# Designing a nanobody against a hemerythrin-like protein

The target is a hemerythrin-like domain-containing protein from Dechloromonas.

Target sequence: MFGQGGFGMHKNYDAVVWDPAMSVGQPRLDYDHKLFIGFFNEMMAHADADVHSEFISGFLDKFMRYVGAHFVEEERYMTDIAYPGAEEHRRLHNETVEQLTHIFELTILGEQRAVSMLVDFIVQGYEHHLLVEDRKLAEFVRLRSQPIRYA

Starting nanobody, numbered sequentially and not by an antibody scheme: QVQLQESGGGLVQAGGSLRLSCAASGSLSIFRYAGWYRQAPGKEREFVATISSDGDTDYADSVKGRFTISRDNAKNTVYLQMNSLKPEDTAVYYCAVGFFYGRGNLDRWQYWGQGTQVTVSS

Structure prediction before any mutation:
């Protein structure tokens, strides 16, 4: 049928498949969202992983690199286009970094609950950041470039 | 909690060199990034250099070619070699460590040192 089982996040966390309808009209953001979908699917496939496993340490290393790079580029972009929501969006990024840092520190301590917290973090990031916040940014860009209609 | 302590600052004549050290009280190796910032009187804290656990480096344009950042995980120490110093390099230098790449955003750094004064006389 349709490969959109991840939109609205079925509570069973079906694998998300990229659909052109997910595009926000900005190639760099779309590329980063495709990468995030990869992280989402990988984590959901290993939601029961042992906190001490090589999977968890390897996943967090890659995921934290991705998050840092994505936020730096998005913040530069928002500044370049004078996005009115840039300050609030940057604050949300800082809160996200704090949350992920806490989860990472728990994995260093061997706290198994860090794994379920990471799952929840990634689900929340998909539902809020990709589906809500980045769409607001993309809509601002689209409306700025909308042609003037002449009757 | 990790504590960072800088050392190696001081007074030096223009054209001279200094090597700053930043000793970490815990394992440095858990932090993917280490960096140096500086703050001159009346100015905002500004980026100087960063180094990743893989050894990748990045520098502010104003110090590129003159300063070298390095890290020694066995000694839990980050270094900043500063050559060809200029009066405009005068500042308090701070080291920082973190888990996320943080150039241009001070809030990305997890821990900061207390700072060490570098003064370059003309």
């Amino acid at each position: 049928m349709f490969g959109q089982g991840g939109f609205g996040m079925h509570k069973n966390y079906d694998a998300v498949v990229w659909d052109p309808a997910m595009s926000v009209g900005q190639p760099r953001l779309d590329y980063d969202h495709k990468l995030f979908i990869g992280f989402f699917n990988e984590m959901m496939a290993h939601a029961d992983a042992d906190v001490h496993s090589e999977f968890i340490s390897g996943f967090l290393d890659k995921f934290m690199r991705y998050v840092g790079a994505h936020f730096v580029e998005e913040e530069r972009y928002m500044t370049d286009i004078a996005y009115p929501g840039a300050e609030e969006h940057r604050r949300l990024h800082n809160e996200t970094v704090e949350q992920l840092t806490h989860i990472f520190e728990l994995t260093i301590l061997g706290e198994q609950r860090a794994v379920s917290m990471l799952v929840d973090f990634i689900v929340q990031g998909y539902e809020h950041h990709l589906l809500v916040e980045d769409r607001k940014l993309a809509e601002f860009v689209r409306l700025r470039s909308q042609p003037i209609r002449y009757a | 909690q990790v504590q960072l302590q800088e050392s190696g600052g001081g007074l030096v004549q223009a054209g001279g060199s200094l090597r700053l050290s930043c000793a970490a009280s815990g394992s440095l190796s858990i932090f993917r990034y280490a960096g140096w910032y500086r703050q001159a009187p009346g100015k905002e804290r500004e980026f100087v250099a960063t180094i990743s656990s893989d050894g990748d480096t990045d520098y502010a344009d104003s110090v590129k070619g003159r300063f070298t950042i390095s890290r020694d995980n066995a000694k839990n120490t980050v270094y900043l070699q500063m050559n060809s110093l200029k009066p405009e390099d005068t500042a308090v230098y701070y080291c920082a460590v973190g888990f996320f790449y943080g150039r241009g955003n001070l809030d990305r750094w997890q821990y900061w040192g207390q700072g060490t004064q570098v003064t370059v006389s003309s």

All structures and binding effects described here come from computation, not from experiment.

## Step 1

Q: What happens when the binder's CDR3 loop takes Y101Q and G102A together?

A: The pair scores above the starting design and becomes the current lead. Y101 rests against target V72, while glutamine reaches both V72 and G68. Alanine adds a glancing touch on V72, where glycine has no lasting contact. A closer fit to the target helix or a stiffer loop could be responsible, and neither mutation can be credited alone.

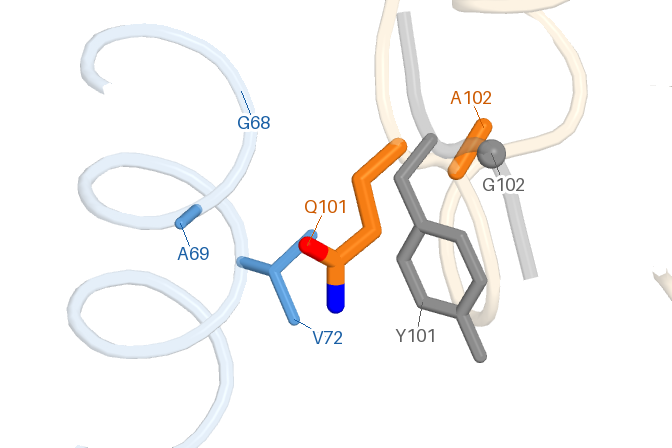
Y101Q and G102A beside target G68, A69 and V72, with old side chains in gray, new ones in orange and target residues in blue. In every panel, a dashed line is a polar contact in that particular model; the text follows the consensus of the predictions, so the two can differ.

## Step 2

Q: How does Q101N, which shortens the side chain by one carbon, compare?

A: It is inferior by the score. Asparagine keeps the contact with target V72 but gives up G68. Elsewhere, binder D107 loses its hydrogen bond to target N94, and binder R108 comes away from target V97. Since the amide group is unchanged, glutamine's reach probably matters, and Q101 stays.

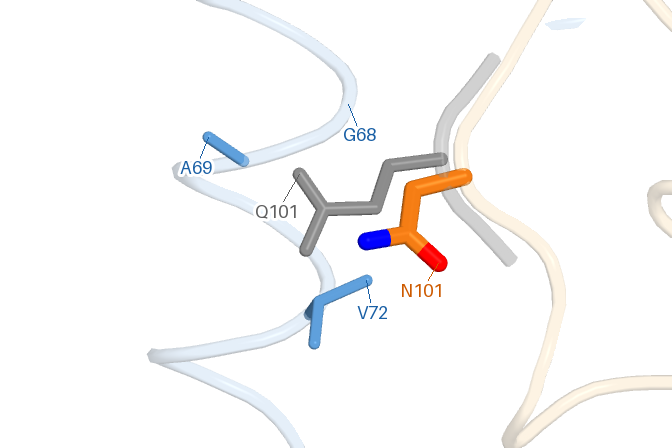
Q101N with target G68, A69 and V72.

## Step 3

Q: What does a larger hydrophobic residue, A102L, do in CDR3?

A: This mutation is predicted to be very damaging. Alanine only grazes target V72, and with leucine the binder can no longer be placed reliably on the target. The loop may have little room for bulk here, though there are no dependable new contacts to confirm that.

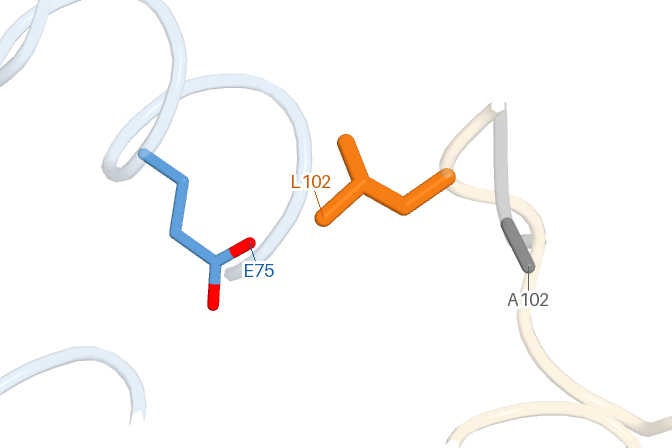
A102L with target E75.

## Step 4

Q: How does the binder respond to F100L, which trades a CDR3 ring for a branched chain?

A: It scores far below the current lead. F100 lies in a largely hydrophobic patch formed by target M64, V67, G68, V97 and L100. The leucine variant has no trustworthy bound arrangement, which suggests that a hydrophobic side chain also needs the right size and shape for this patch.

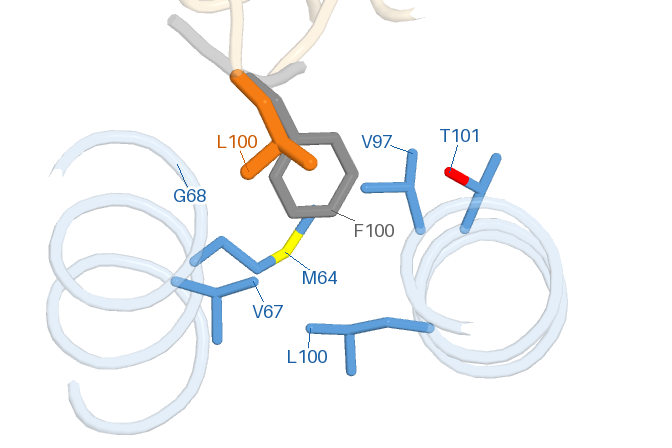
F100L laid onto the earlier design's pose, among target M64, V67, G68, V97 and L100.

## Step 5

Q: What comes of combining F100M with A102W?

A: The variant is expected to be a much weaker binder. Flexible methionine replaces the ring in the target's hydrophobic patch, and bulky tryptophan replaces the alanine next to target V72. No reliable complex emerges. Either mutation could be the cause, since both positions have already proved sensitive alone.

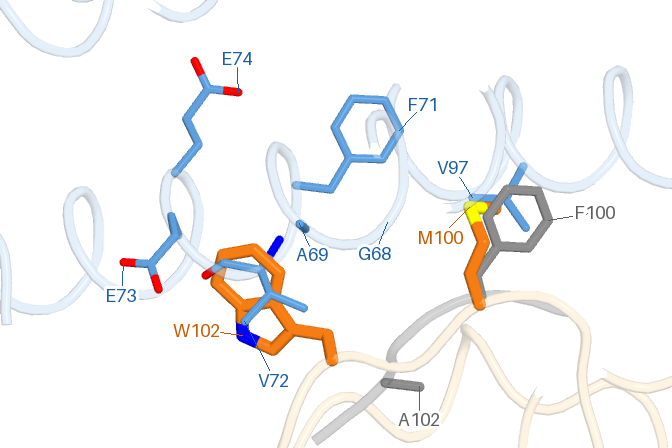
F100M and A102W superimposed on the earlier design's pose, near target G68, F71, V72 and V97.

## Step 6

Q: What about F100Y, which keeps the ring and adds a hydroxyl?

A: It is far inferior by the score, and its position on the target is uncertain. The target side chains around binder F100 are nonpolar, so a plausible explanation is that the hydroxyl crowds the patch or is buried without a hydrogen-bond partner. The current lead keeps phenylalanine.

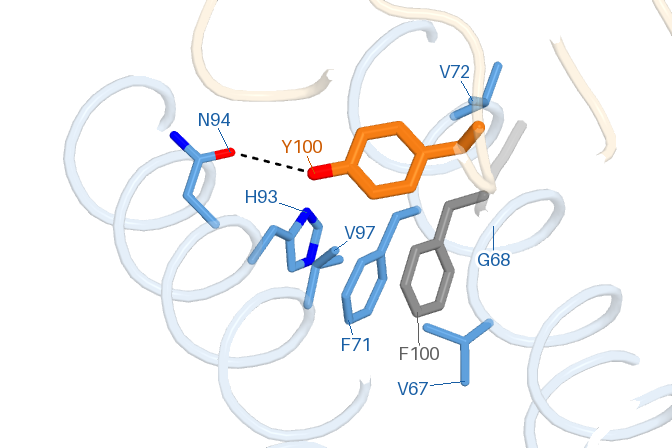
F100Y with target V67, G68, F71, H93 and V97.

## Step 7

Q: How does the small polar side chain of Q101S fare?

A: Serine scores below glutamine. Where Q101 sits against target G68 and V72, S101 only skims them. Together with the asparagine result, this suggests that short side chains cannot quite span the gap to the helix.

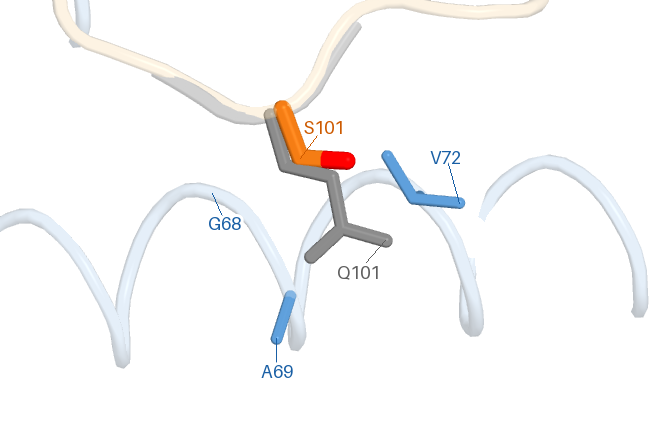
Q101S beside target G68, A69 and V72.

## Step 8

Q: What is the effect of Y111I, at the end of CDR3?

A: It is predicted to be highly harmful. Y111 has no persistent contact with the target, yet the isoleucine variant lacks a dependable binding position. The contacts do not explain this. One possibility is that the tyrosine supports the shape of the loop.

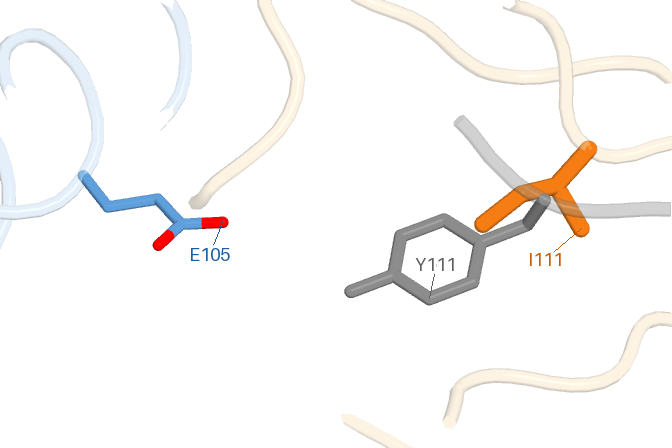
Y111I with target E105.

## Step 9

Q: What follows from making Q101M and D107E together in CDR3?

A: The pair is predicted to be tolerated, scoring about level with the current lead, and is not carried forward. Methionine keeps glutamine's contacts with target G68 and V72 and adds A69. Glutamate hydrogen-bonds to target N94, just as aspartate does. Position 101 may therefore need reach more than an amide, although the mutations could also offset each other.

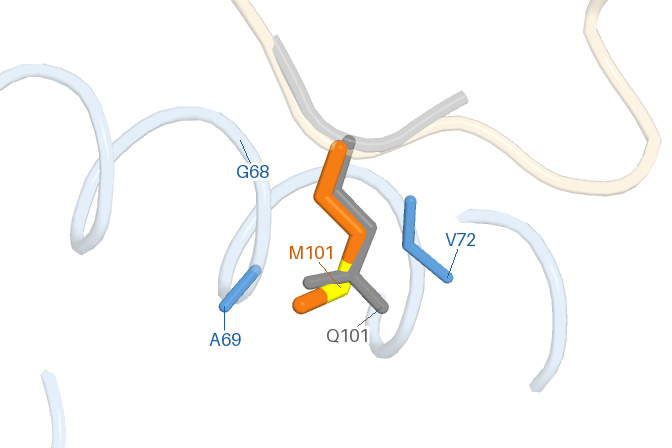
Q101M beside target G68, A69 and V72.

## Step 10

Q: How does R108Y, replacing a CDR3 charge with an aromatic ring, turn out?

A: A weaker binder is expected. R108 forms a salt bridge with target E75, hydrogen-bonds to N94 and lies against F71 and V97. Tyrosine contacts target F71, H93, N94 and V97, but offers E75 only a hydrogen bond.

Binder N105 gains a hydrogen bond to target E75, and binder D107 settles against target N94. Meanwhile, binder F100 and Q101 lose contact with target G68 and V72, respectively. The new contacts apparently cannot repay the lost charge pair and the disturbed loop.

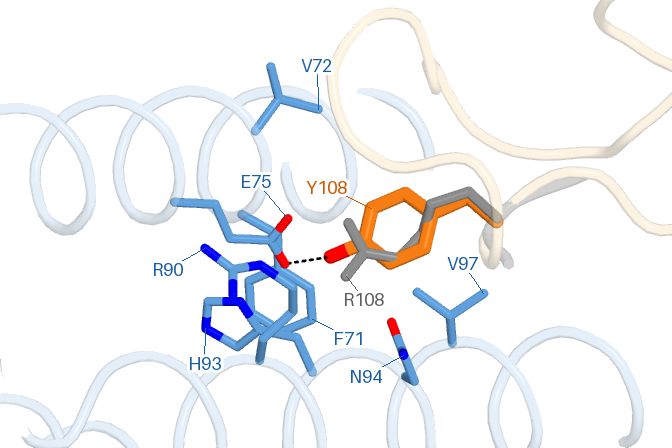
R108Y among target F71, E75, H93, N94 and V97.

## Step 11

Q: What do R32E in CDR1 and Q101H in CDR3 do together?

A: They score below the current lead. Binder R32 makes a salt bridge with target D61 while lying against the like-charged R65. Glutamate reverses this, pairing with R65 but sitting near the negative D61, so a repulsion remains. Histidine retains the contacts with target G68 and V72, and binder S53 gains a hydrogen bond to target R65. The loss cannot be assigned to either mutation alone.

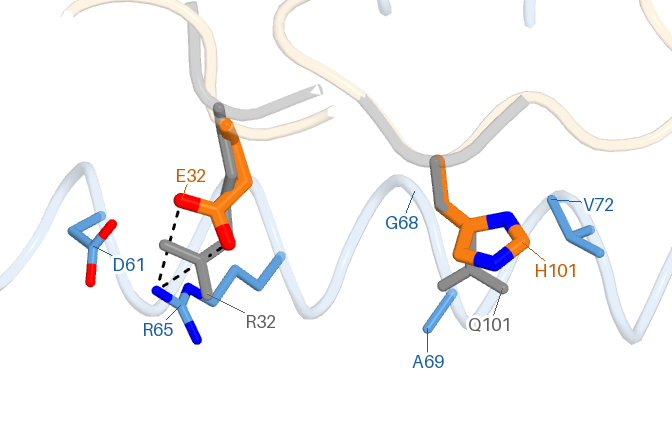
R32E and Q101H with target D61, R65, G68 and V72.

## Step 12

Q: What does adding a hydroxyl through F99Y do in CDR3?

A: It is predicted to be advantageous, and this variant becomes the current lead. Tyrosine preserves phenylalanine's contacts with target M64, T101 and F104, and also reaches E105, forming a hydrogen bond. That addition seems to outweigh the loss of the bond between binder D107 and target N94. Compare F100Y, where the same chemical change is made in nonpolar surroundings.

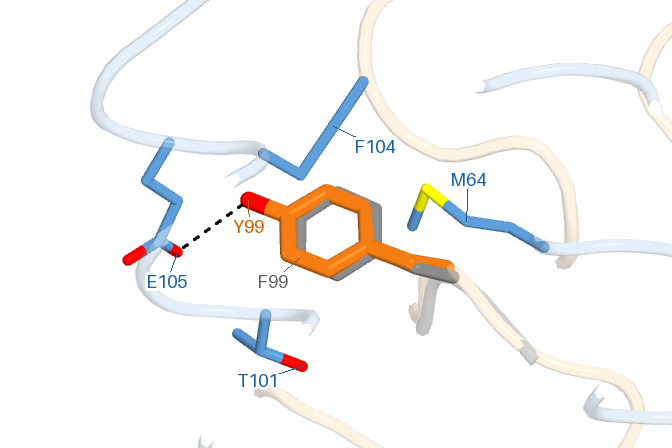
F99Y with target M64, T101, F104 and E105.

## Step 13

Q: How does the binder fare with D54H in CDR2 and Y99R in CDR3?

A: The combination is far inferior by the score. Histidine gives up the salt bridge from binder D54 to target R65 and finds no lasting replacement. Arginine pairs with target E105 and still lies against M64 and F104, but leaves T101.

Binder I30 also loses target I108, while binder Q101 gains contact with target A69 and binder N105 bonds to target E75. Removing the acid, the ring or both could account for the drop.

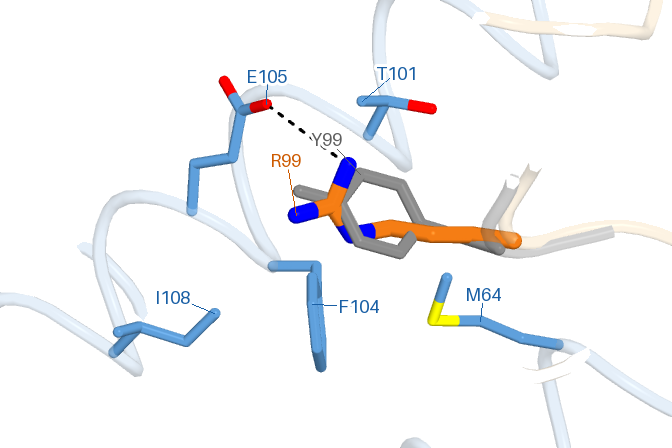
Y99R with target M64, T101, F104, E105 and I108.

## Step 14

Q: What happens when F100N puts a small amide in CDR3?

A: The variant scores far below the current lead and yields no credible bound structure. Asparagine is probably too small and polar to replace the ring against target M64, V67, G68, V97 and L100. Every replacement tried here points toward a need for phenylalanine's shape and nonpolar surface together.

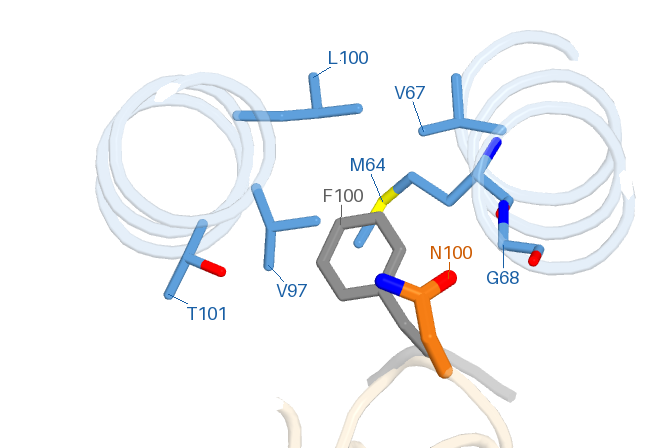
F100N overlaid on the earlier design's pose, among target M64, V67, G68, V97 and L100.

## Step 15

Q: What results from Y33N in CDR1 combined with Y99F in CDR3?

A: The pair is predicted to be very harmful. Returning to F99 keeps the contacts with target M64, T101 and F104 but removes the hydrogen bond to E105. Binder Y33 brushes target R65, whereas N33 makes no stable contact. Binder I30 parts from target I108, and binder R32 gains packing against target D61. The drop is larger than the gain in step 12, hinting that Y33 matters more than its light contact suggests.

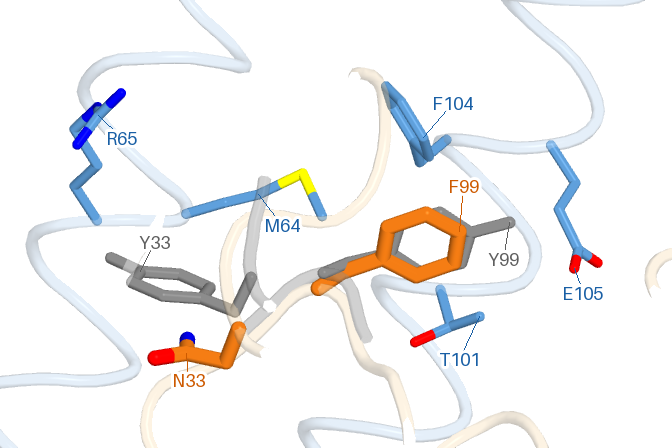
Y33N and Y99F with target M64, R65, T101, F104 and E105.

## Step 16

Q: What is the effect of removing a CDR3 side chain with R103G?

A: The variant is superior by the score and takes over as the current lead. R103 has no sustained contact with the target, and glycine only just meets target V72. So faint a contact hardly explains the gain. Glycine may let the loop turn more easily, or shedding a bulky charged group may help.

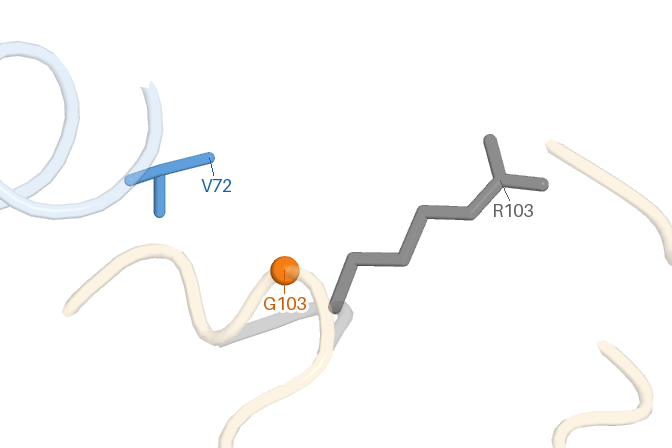
R103G near target V72.

## Step 17

Q: How does Y99N, exchanging the ring for a short polar group, compare?

A: It is expected to give a weaker binder, so tyrosine stays. Asparagine holds on to target M64 but loses T101, F104 and the hydrogen bond to E105. Although it can donate hydrogen bonds, it appears too short to cover this surface or reach the acid.

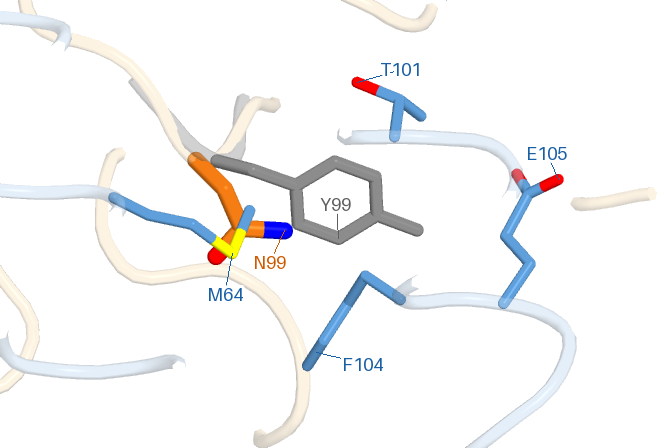
Y99N with target M64, T101, F104 and E105.

## The resulting design

The best design overall comes from step 16. It carries F99Y, Y101Q, G102A and R103G, scores far above the start and has a confidently predicted interface.

Final sequence: QVQLQESGGGLVQAGGSLRLSCAASGSLSIFRYAGWYRQAPGKEREFVATISSDGDTDYADSVKGRFTISRDNAKNTVYLQMNSLKPEDTAVYYCAVGYFQAGGNLDRWQYWGQGTQVTVSS

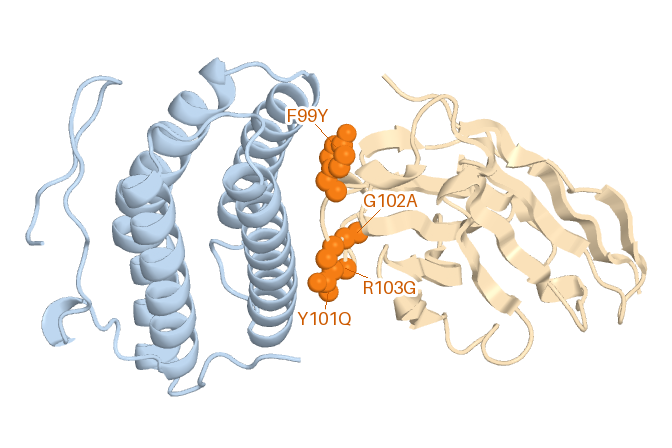
The whole final complex, with the target in pale blue, the binder in pale orange and side chains that differ from the start as orange spheres.

## What this target wants from a binder

The predictions favor a CDR3 that lays neighboring aromatic rings on the target's helices. Binder position 100 prefers phenylalanine for the patch of target M64, V67, G68, V97 and L100. Position 99 prefers tyrosine, whose ring covers target M64, T101 and F104 while its hydroxyl reaches E105. Near target V72, the favored binder has glutamine or perhaps another long side chain at 101, followed by small residues, alanine at 102 and glycine at 103.

Polar contacts surround this core in the final model. Binder R108 pairs with target E75 and, like binder N105, hydrogen-bonds to target N94, while binder R32 pairs with target D61. Keeping binder R32, Y33 and D54 looks prudent, though each is changed only alongside another mutation.

The predictions argue against replacing the binder's F100, shortening 99 or 101, adding bulk at 102, or trading the charge at 108 for a ring. They also favor retaining Y111, a reminder that a residue without steady target contact is not necessarily free to change.